# Side-chain replacements in a minibinder against a DUF6922 protein

The binder covers a mostly helical surface of a DUF6922 domain-containing protein from Flavobacteriaceae, where an acidic stretch lies beside aromatic and aliphatic side chains near the end of the chain.

Target sequence: MSKKKLHENHLNPTTFWDVDLNLLDSSKDRDFIIVRVLERGTDAEIQYIETAYSQQEIIASLESTKGVSKKTLNFYKTISL

Starting binder, 70 residues: PSLLERKLRKLMKIKKLESEDWKPKINAAYRRIRKIEKEGGKERAIKLAIDIIILLGPDFSEKQLEEIFN

Here is the predicted structure of the unmutated complex.
């Protein structure tokens, strides 16, 4: 099954209004997808991210992305233990 | 939901910590607490509940929260 089909079922165009979801690559665009969902996503999208990526990958993406709020980063670090 | 989760949810409501833009993140915390409790880590789950409340900003001491959640 293609990666395109998997995230099309789980991600909403309203969360990703500025790109074409069909063109996102879950590997190449990983940091963008993770951070956008954790900052702006629905509960269902956050659940998907938690199943699709490890907690270490999620924290790494948050730490490596400029503009992530300290509150968001600290909150997710806290719940990831 | 467990007694710990019910206490945490009540405190979140009383202190108005579940803003609309934060609700999905707070729901992730509830899911994490449930998972820890299912794995038998009750002490870890209580610690997590305390840490979440302190991070979100109300004027509780860690000792007060330990009394609430234990």
């Amino acid at each position: 099954m293609s990666k395109k089909k998997l995230h099309e079922n789980h991600l909403n165009p309203t969360t990703f209004w500025d790109v074409d979801l069909n063109l996102l690559d879950s590997s190449k665009d990983r940091d963008f997808i993770i951070v956008r969902v954790l900052e702006r996503g629905t509960d269902a999208e956050i659940q998907y991210i938690e199943t699709a990526y490890s907690q270490q990958e999620i924290i790494a993406s948050l730490e490596s992305t400029k503009g992530v709020s300290k509150k968001t980063l600290n909150f997710y670090k806290t719940i990831s233990l | 939901p467990s007694l710990l989760e019910r206490k945490l949810r009540k405190l979140m409501k009383i202190k108005k910590l579940e803003s609309e833009d934060w609700k999905p993140k707070i729901n992730a915390a509830y899911r994490r607490i449930r998972k820890i409790e299912k794995e038998g880590g009750k002490e870890r789950a209580i610690k997590l509940a305390i840490d979440i409340i302190i991070l979100l900003g109300p004027d509780f001491s860690e000792k007060q929260l330990e009394e609430i959640f234990n």

At the start, the binder's second helix reaches from target D43 and E50 across to F75, while its third helix lies along target N74, F75, T78 and I79. All structures and changes in binding described here come from computational assessment of predicted interfaces, not from measurement. Each design is made from the running best, initially the starting binder.

1. Q: What does W22Q+I26Y+R44F, spanning the binder's second and third helices, do to binding?
A: Predicted affinity decreases sharply. Binder W22 originally rests against target K71, T72 and F75, binder I26 grazes F75, and binder R44 hydrogen-bonds to the target's L81 backbone. The variant cannot be placed reliably. Losing the broad tryptophan ring is a plausible cause, but the replacements cannot be judged separately.

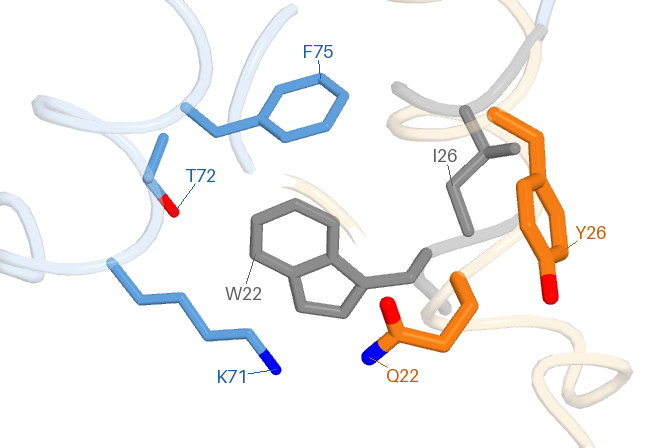
W22Q and I26Y are overlaid on the earlier pose near target K71, T72 and F75, with old side chains gray, new ones orange and target residues blue. Here and below, any dashes link polar atoms that lie close in one sampled model; the discussion ignores those that don't recur across predictions.

2. Q: How does R32E+L48F+I52L, in the same helices, fare?
A: It is predicted to bind far more weakly, with no dependable binding geometry. Beforehand, binder R32 hydrogen-bonds to the target backbone at I79 and L81, and binder L48 and I52 both meet target I79. Glutamate cannot donate those bonds, and the reshaped hydrophobic side chains may also fit poorly.

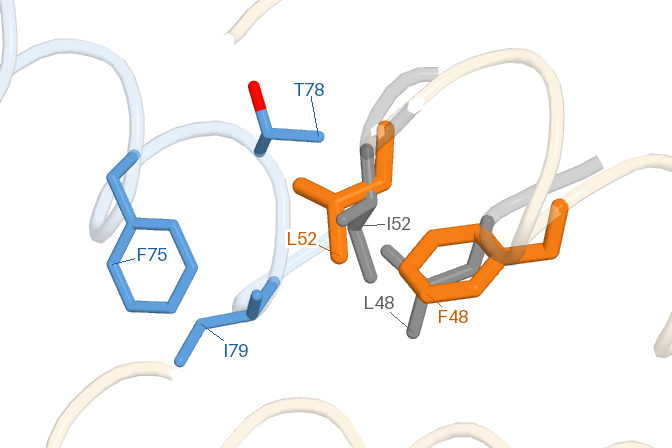
I52L and L48F are shown beside target F75, T78 and I79.

3. Q: What follows from R44L+L56V, both in the third helix?
A: There is a large decrease in predicted affinity. Leucine cannot reproduce binder R44's hydrogen bond to the target's L81 backbone, and valine has less reach than binder L56, which lies against target F75. Either could matter, since the variant's placement is too uncertain to interpret.

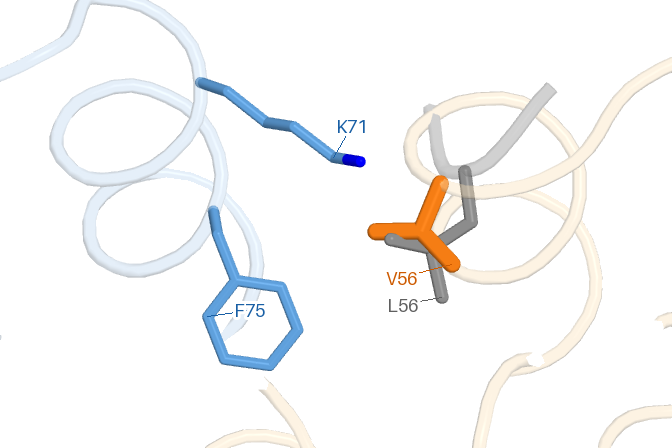
L56V is shown with target K71 and F75.

4. Q: How does K25H+R31T, in the second helix, compare with the running best?
A: Predicted affinity decreases. Binder H25 keeps the lysine's contact with target F75 and hydrogen bond to the L38 backbone, and adds packing against target L38 and Y76 and a hydrogen bond to Y76. Binder N27 also gains a hydrogen bond to target D43. However, T31 gives up the arginine's salt bridges to target D43 and E50, a loss that probably outweighs the gains.

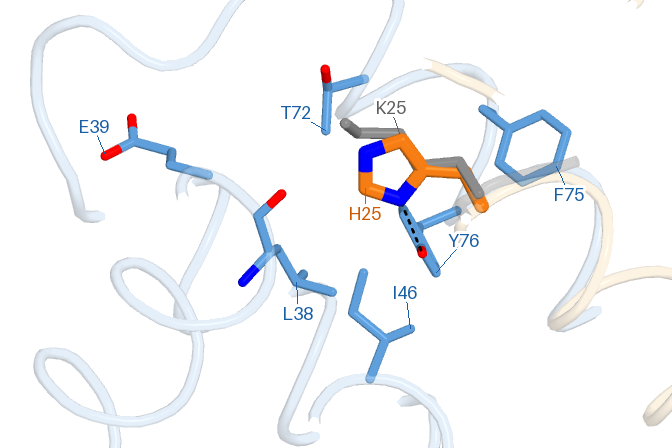
K25H is shown among target L38, E39, F75 and Y76.

5. Q: What happens with L48S alone, in the third helix?
A: The design is predicted to bind much more weakly and has no trustworthy pose. Binder L48 normally covers target T78 and I79. Small, polar serine probably leaves their nonpolar surfaces exposed.

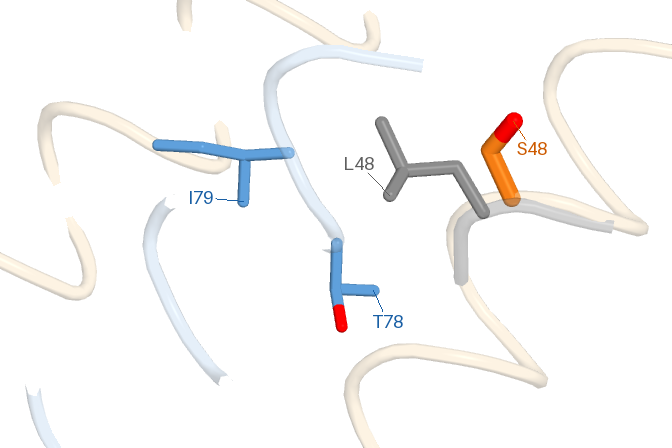
L48S is shown next to target T78 and I79.

6. Q: And L48P at the same position?
A: Predicted affinity again decreases steeply, and the pose is again uncertain. Proline lacks leucine's reach toward target T78 and I79. It also has no backbone amide hydrogen, so it may distort the helix.

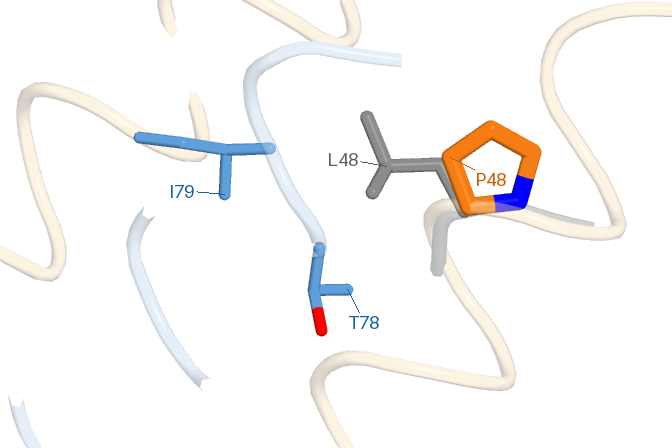
L48P is shown next to target T78 and I79.

7. Q: What is the effect of I52V, one helical turn farther along?
A: Predicted affinity is about the same, so the replacement is not kept. Binder I52 sits against target I79, whereas the shorter valine only brushes F75 and I79. The position seems to tolerate a small loss of hydrophobic bulk.

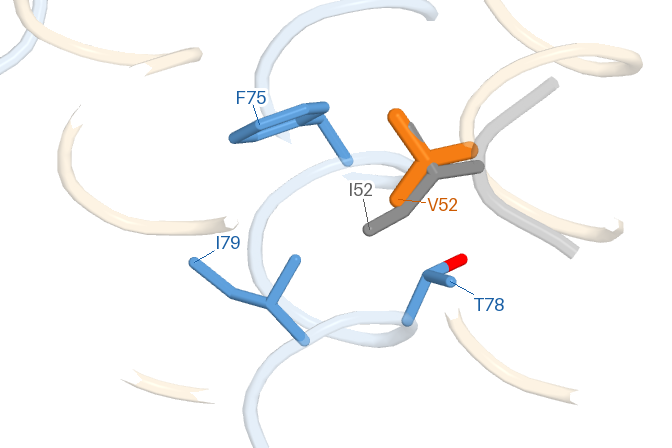
I52V is shown with target F75, T78 and I79.

8. Q: What does N27H do in the second helix?
A: It leaves predicted affinity essentially unchanged, and the starting binder remains the running best. Asparagine and histidine both lie against target D43, so the ring appears to add nothing useful.

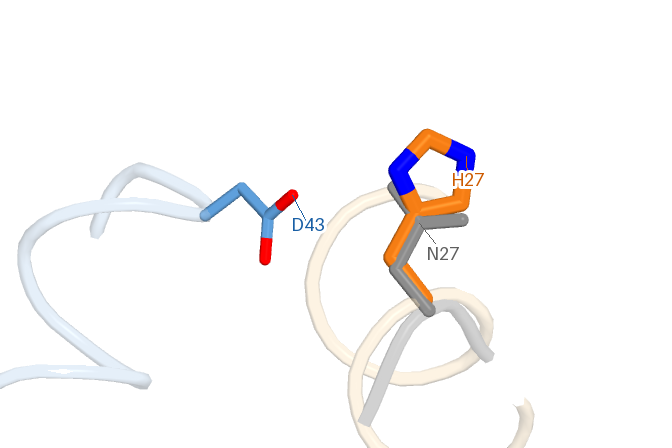
N27H is shown beside target D43.

9. Q: How does A29L+L48T+L55R, across both helices, perform?
A: It is predicted to bind more weakly, and its contacts cannot be assigned confidently. In the running best, binder A29 meets target F75, and binder L55 meets N74 and F75. Added bulk or charge near that ring could be unfavorable, as could a polar threonine facing target T78 and I79.

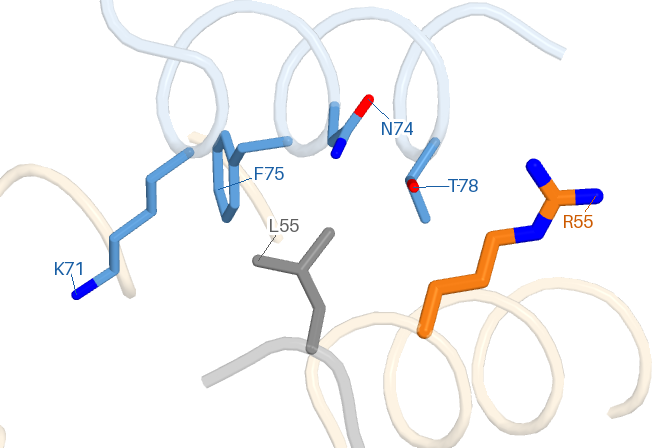
L55R is overlaid on the earlier pose near target K71, N74, F75 and T78.

10. Q: How does N27A+A29G+L55V, also across both helices, perform?
A: Predicted affinity increases, and this design becomes the running best. Binder A27 and G29 make only light contact, with target D43 and with F75 and I79 respectively. Binder V55 retains leucine's contacts with target N74 and F75, and binder I52 now reaches F75 too. Smaller side chains may let the helices settle around that ring, though no single replacement can take the credit.

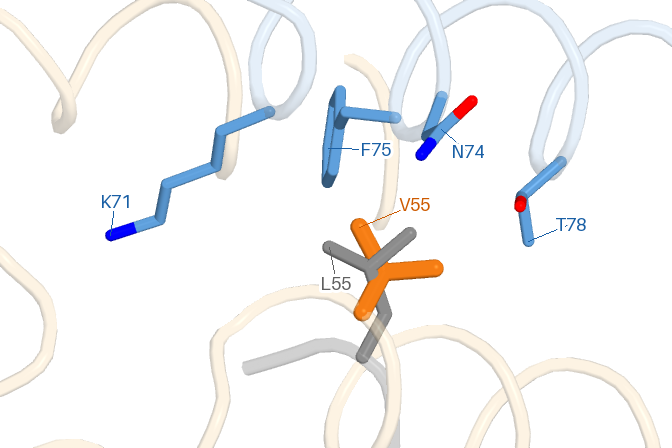
L55V is shown with target K71, N74, F75 and T78.

11. Q: On this new background, what does P24N+A28I+L48M do?
A: Predicted affinity decreases greatly, and no reliable pose emerges. Before the change, binder P24 rests on the target's G41 and T42 loop, and binder A28 skims target I46, E50 and I79. Losing proline's rigidity, crowding position 28 or putting flexible methionine against target T78 and I79 could each contribute.

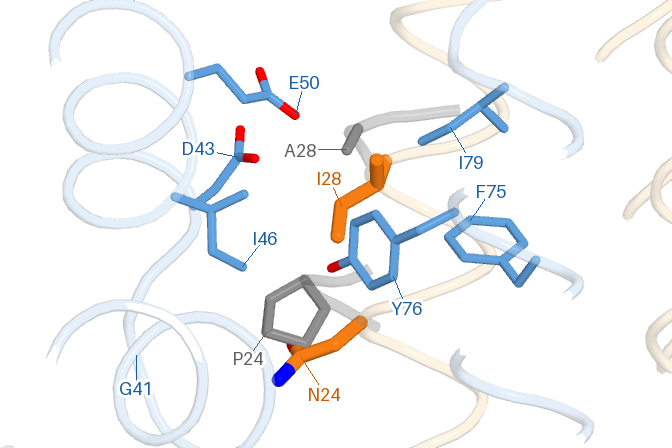
A28I and P24N are shown near target G41, D43, I46, E50 and I79.

12. Q: What comes of R31G+L48I?
A: The design is predicted to bind far more weakly, with its placement unresolved. Glycine removes the side chain that pairs with target D43 and E50, and may loosen the second helix. Isoleucine keeps binder position 48 hydrophobic but changes its branching, with an effect that cannot be isolated here.

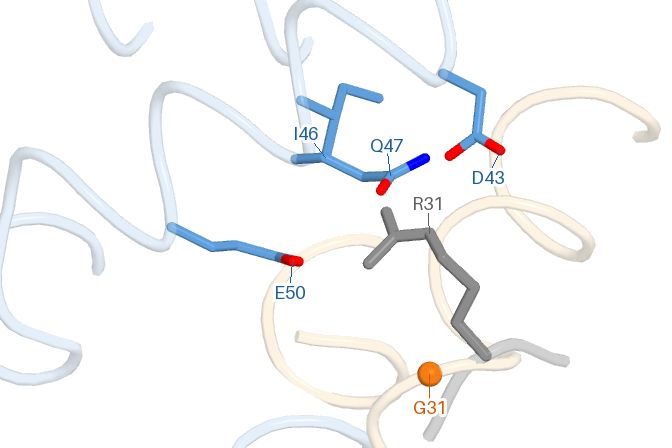
R31G is overlaid on the earlier pose near target D43, I46, Q47 and E50.

13. Q: What is the result of R31Y+R32Y+D51N?
A: Predicted affinity decreases sharply, leaving no credible pose. In the running best, binder R31 pairs with target D43 and E50, binder R32 contacts target I79 and the L81 backbone, and binder D51 hardly reaches target T78. Neutral tyrosines probably complement the acidic stretch less well than arginines do.

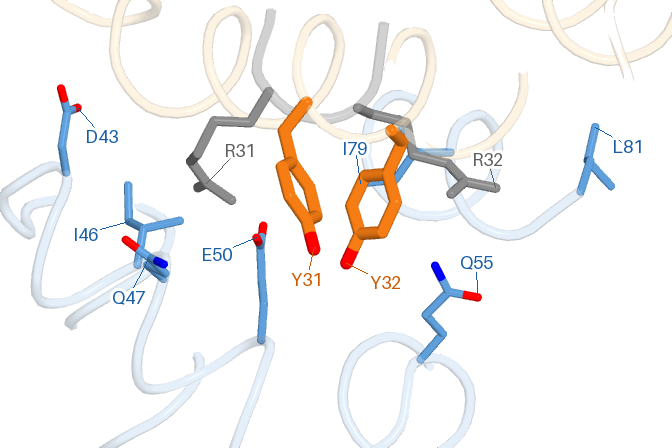
R32Y and R31Y are shown near target D43, Q47, E50, I79 and L81.

14. Q: How does E20D, early in the second helix, affect binding?
A: Predicted affinity holds about level, and the replacement is not carried forward. Neither side chain makes lasting contact with the target, and the charge is unchanged.

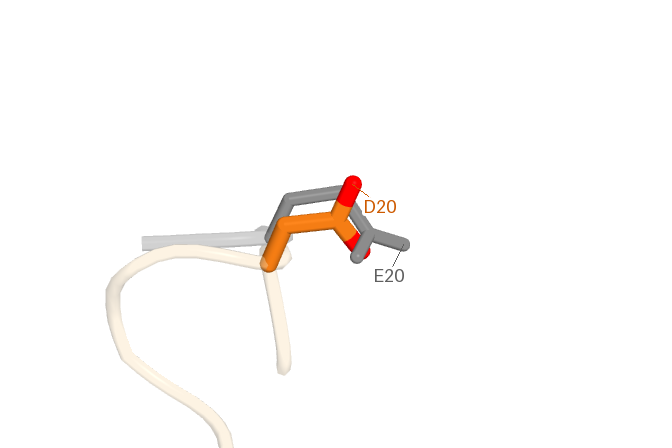
E20D is shown with no target residue close enough to draw.

15. Q: What about K16G, in a binder loop?
A: There is no appreciable change in predicted affinity, so the running best stands. Neither lysine nor glycine engages the target steadily, suggesting that this side chain matters little to the interface.

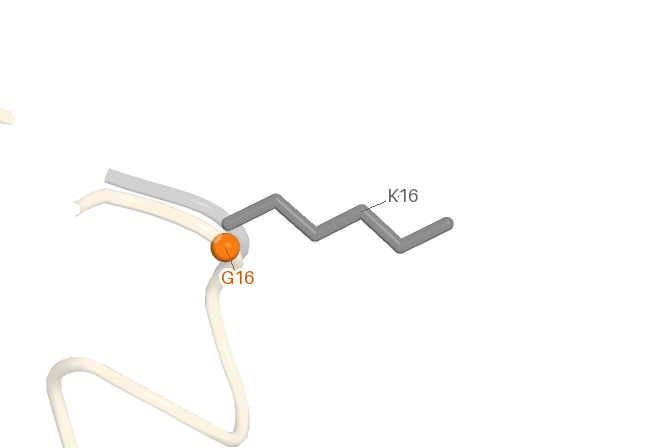
K16G is shown with no target residue near enough to include.

16. Q: What does I26L+K38R do, with both replacements in the second helix?
A: The design is predicted to bind more tightly, and both are carried forward. Binder position 26 only grazes target F75 before and after, and binder position 38 has no persistent target contact, so the contacts do not explain the gain. Leucine's greater helix propensity is one possibility.

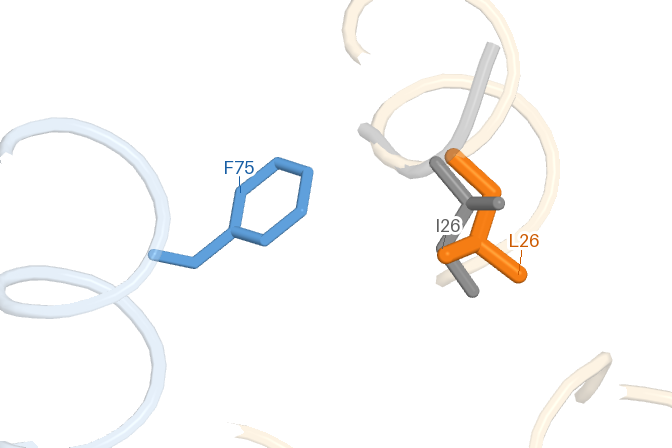
I26L is shown beside target F75.

17. Q: How does R31Y+I52V compare with this running best?
A: Predicted affinity decreases greatly, and the pose becomes unreliable. Tyrosine cannot form binder R31's salt bridges, while valine shortens a side chain that now meets target F75 and I79. R31Y is the likelier cause, since I52V alone is neutral in design 7, although on a different background.

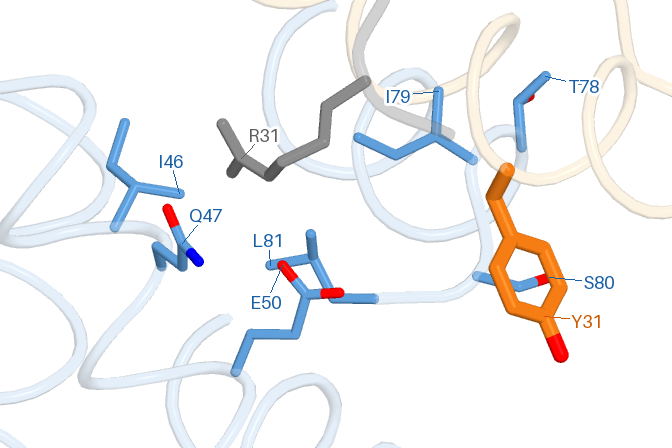
R31Y is overlaid on the earlier pose near target I46, Q47, E50 and I79.

18. Q: What happens with R32K alone, in the second helix?
A: Predicted affinity increases, making this the running best. Binder R32 hydrogen-bonds to the target's I79 backbone, whereas K32 lies against I79 and forms a salt bridge with target E50. Lysine appears to suit this boundary, offering its aliphatic chain to the hydrophobic side and its charge to the acidic side.

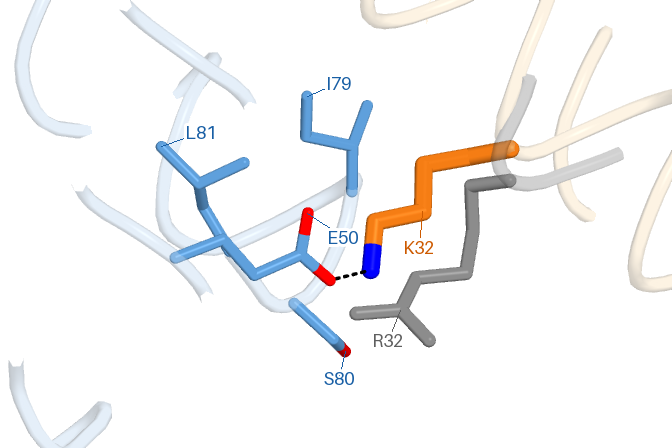
R32K is shown with target E50, I79, S80 and L81.

19. Q: What follows from A28I+R31N, in the same helix?
A: It is predicted to bind much more weakly. Binder I28 presses against target D43, I46, Q47 and I79, where alanine makes only glancing contact. Binder N31, however, loses the salt bridges to target D43 and E50 and scarcely reaches Q47. As in design 4, added packing apparently fails to make up for lost charge pairing, though isoleucine may itself crowd the site.

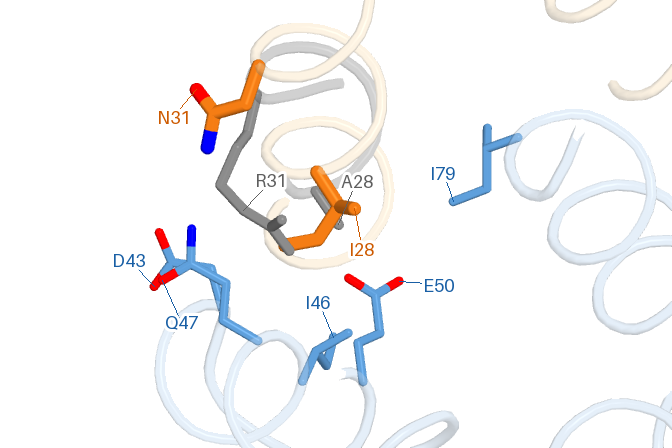
A28I and R31N are shown with target D43, I46, Q47, E50 and I79.

The best overall is design 18, which carries I26L+N27A+A29G+R32K+K38R+L55V. It has a confidently modelled interface and is predicted to bind far more tightly than the starting binder.

Final sequence: PSLLERKLRKLMKIKKLESEDWKPKLAAGYRKIRKIEREGGKERAIKLAIDIIIVLGPDFSEKQLEEIFN

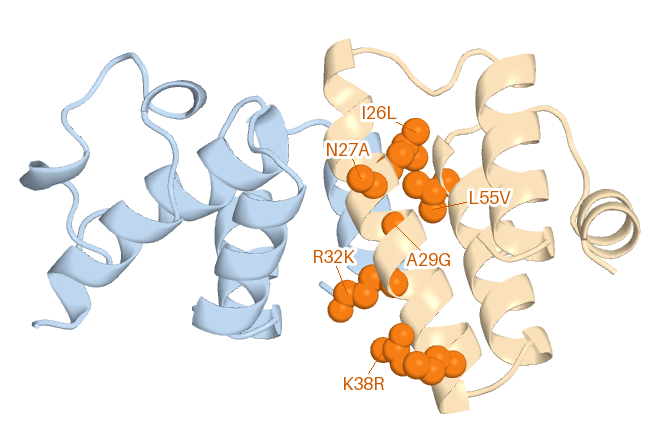
The whole final complex is shown with the target pale blue, the binder pale orange and the side chains that differ from the start as orange spheres.

Against this target, the predictions favor positive charge facing the acidic stretch. Binder R31 pairs with target D43 and E50, and every design that replaces it loses predicted affinity, although each also carries other replacements. At binder position 32, lysine is favored over arginine, reaching both target E50 and I79.

Beside these charges, the predictions favor hydrophobic cover from target K71 to I79, supplied by binder W22, L48, I52, V55 and L56. The most direct evidence is for leucine at 48, while 52 tolerates valine in the starting binder. Binder P24 and K25 complete the interface, with K25 pairing with target E39 and lying across F75 and Y76. Small side chains at binder positions 27 and 29 are favored together with V55, as is the L26 and R38 combination.

The predictions argue against serine or proline at binder position 48 and against trading the charge at 31 for extra packing. More tentatively, because the replacements come in groups, they also disfavor bulk at binder positions 28 and 29, a negative charge at 32 and the loss of W22.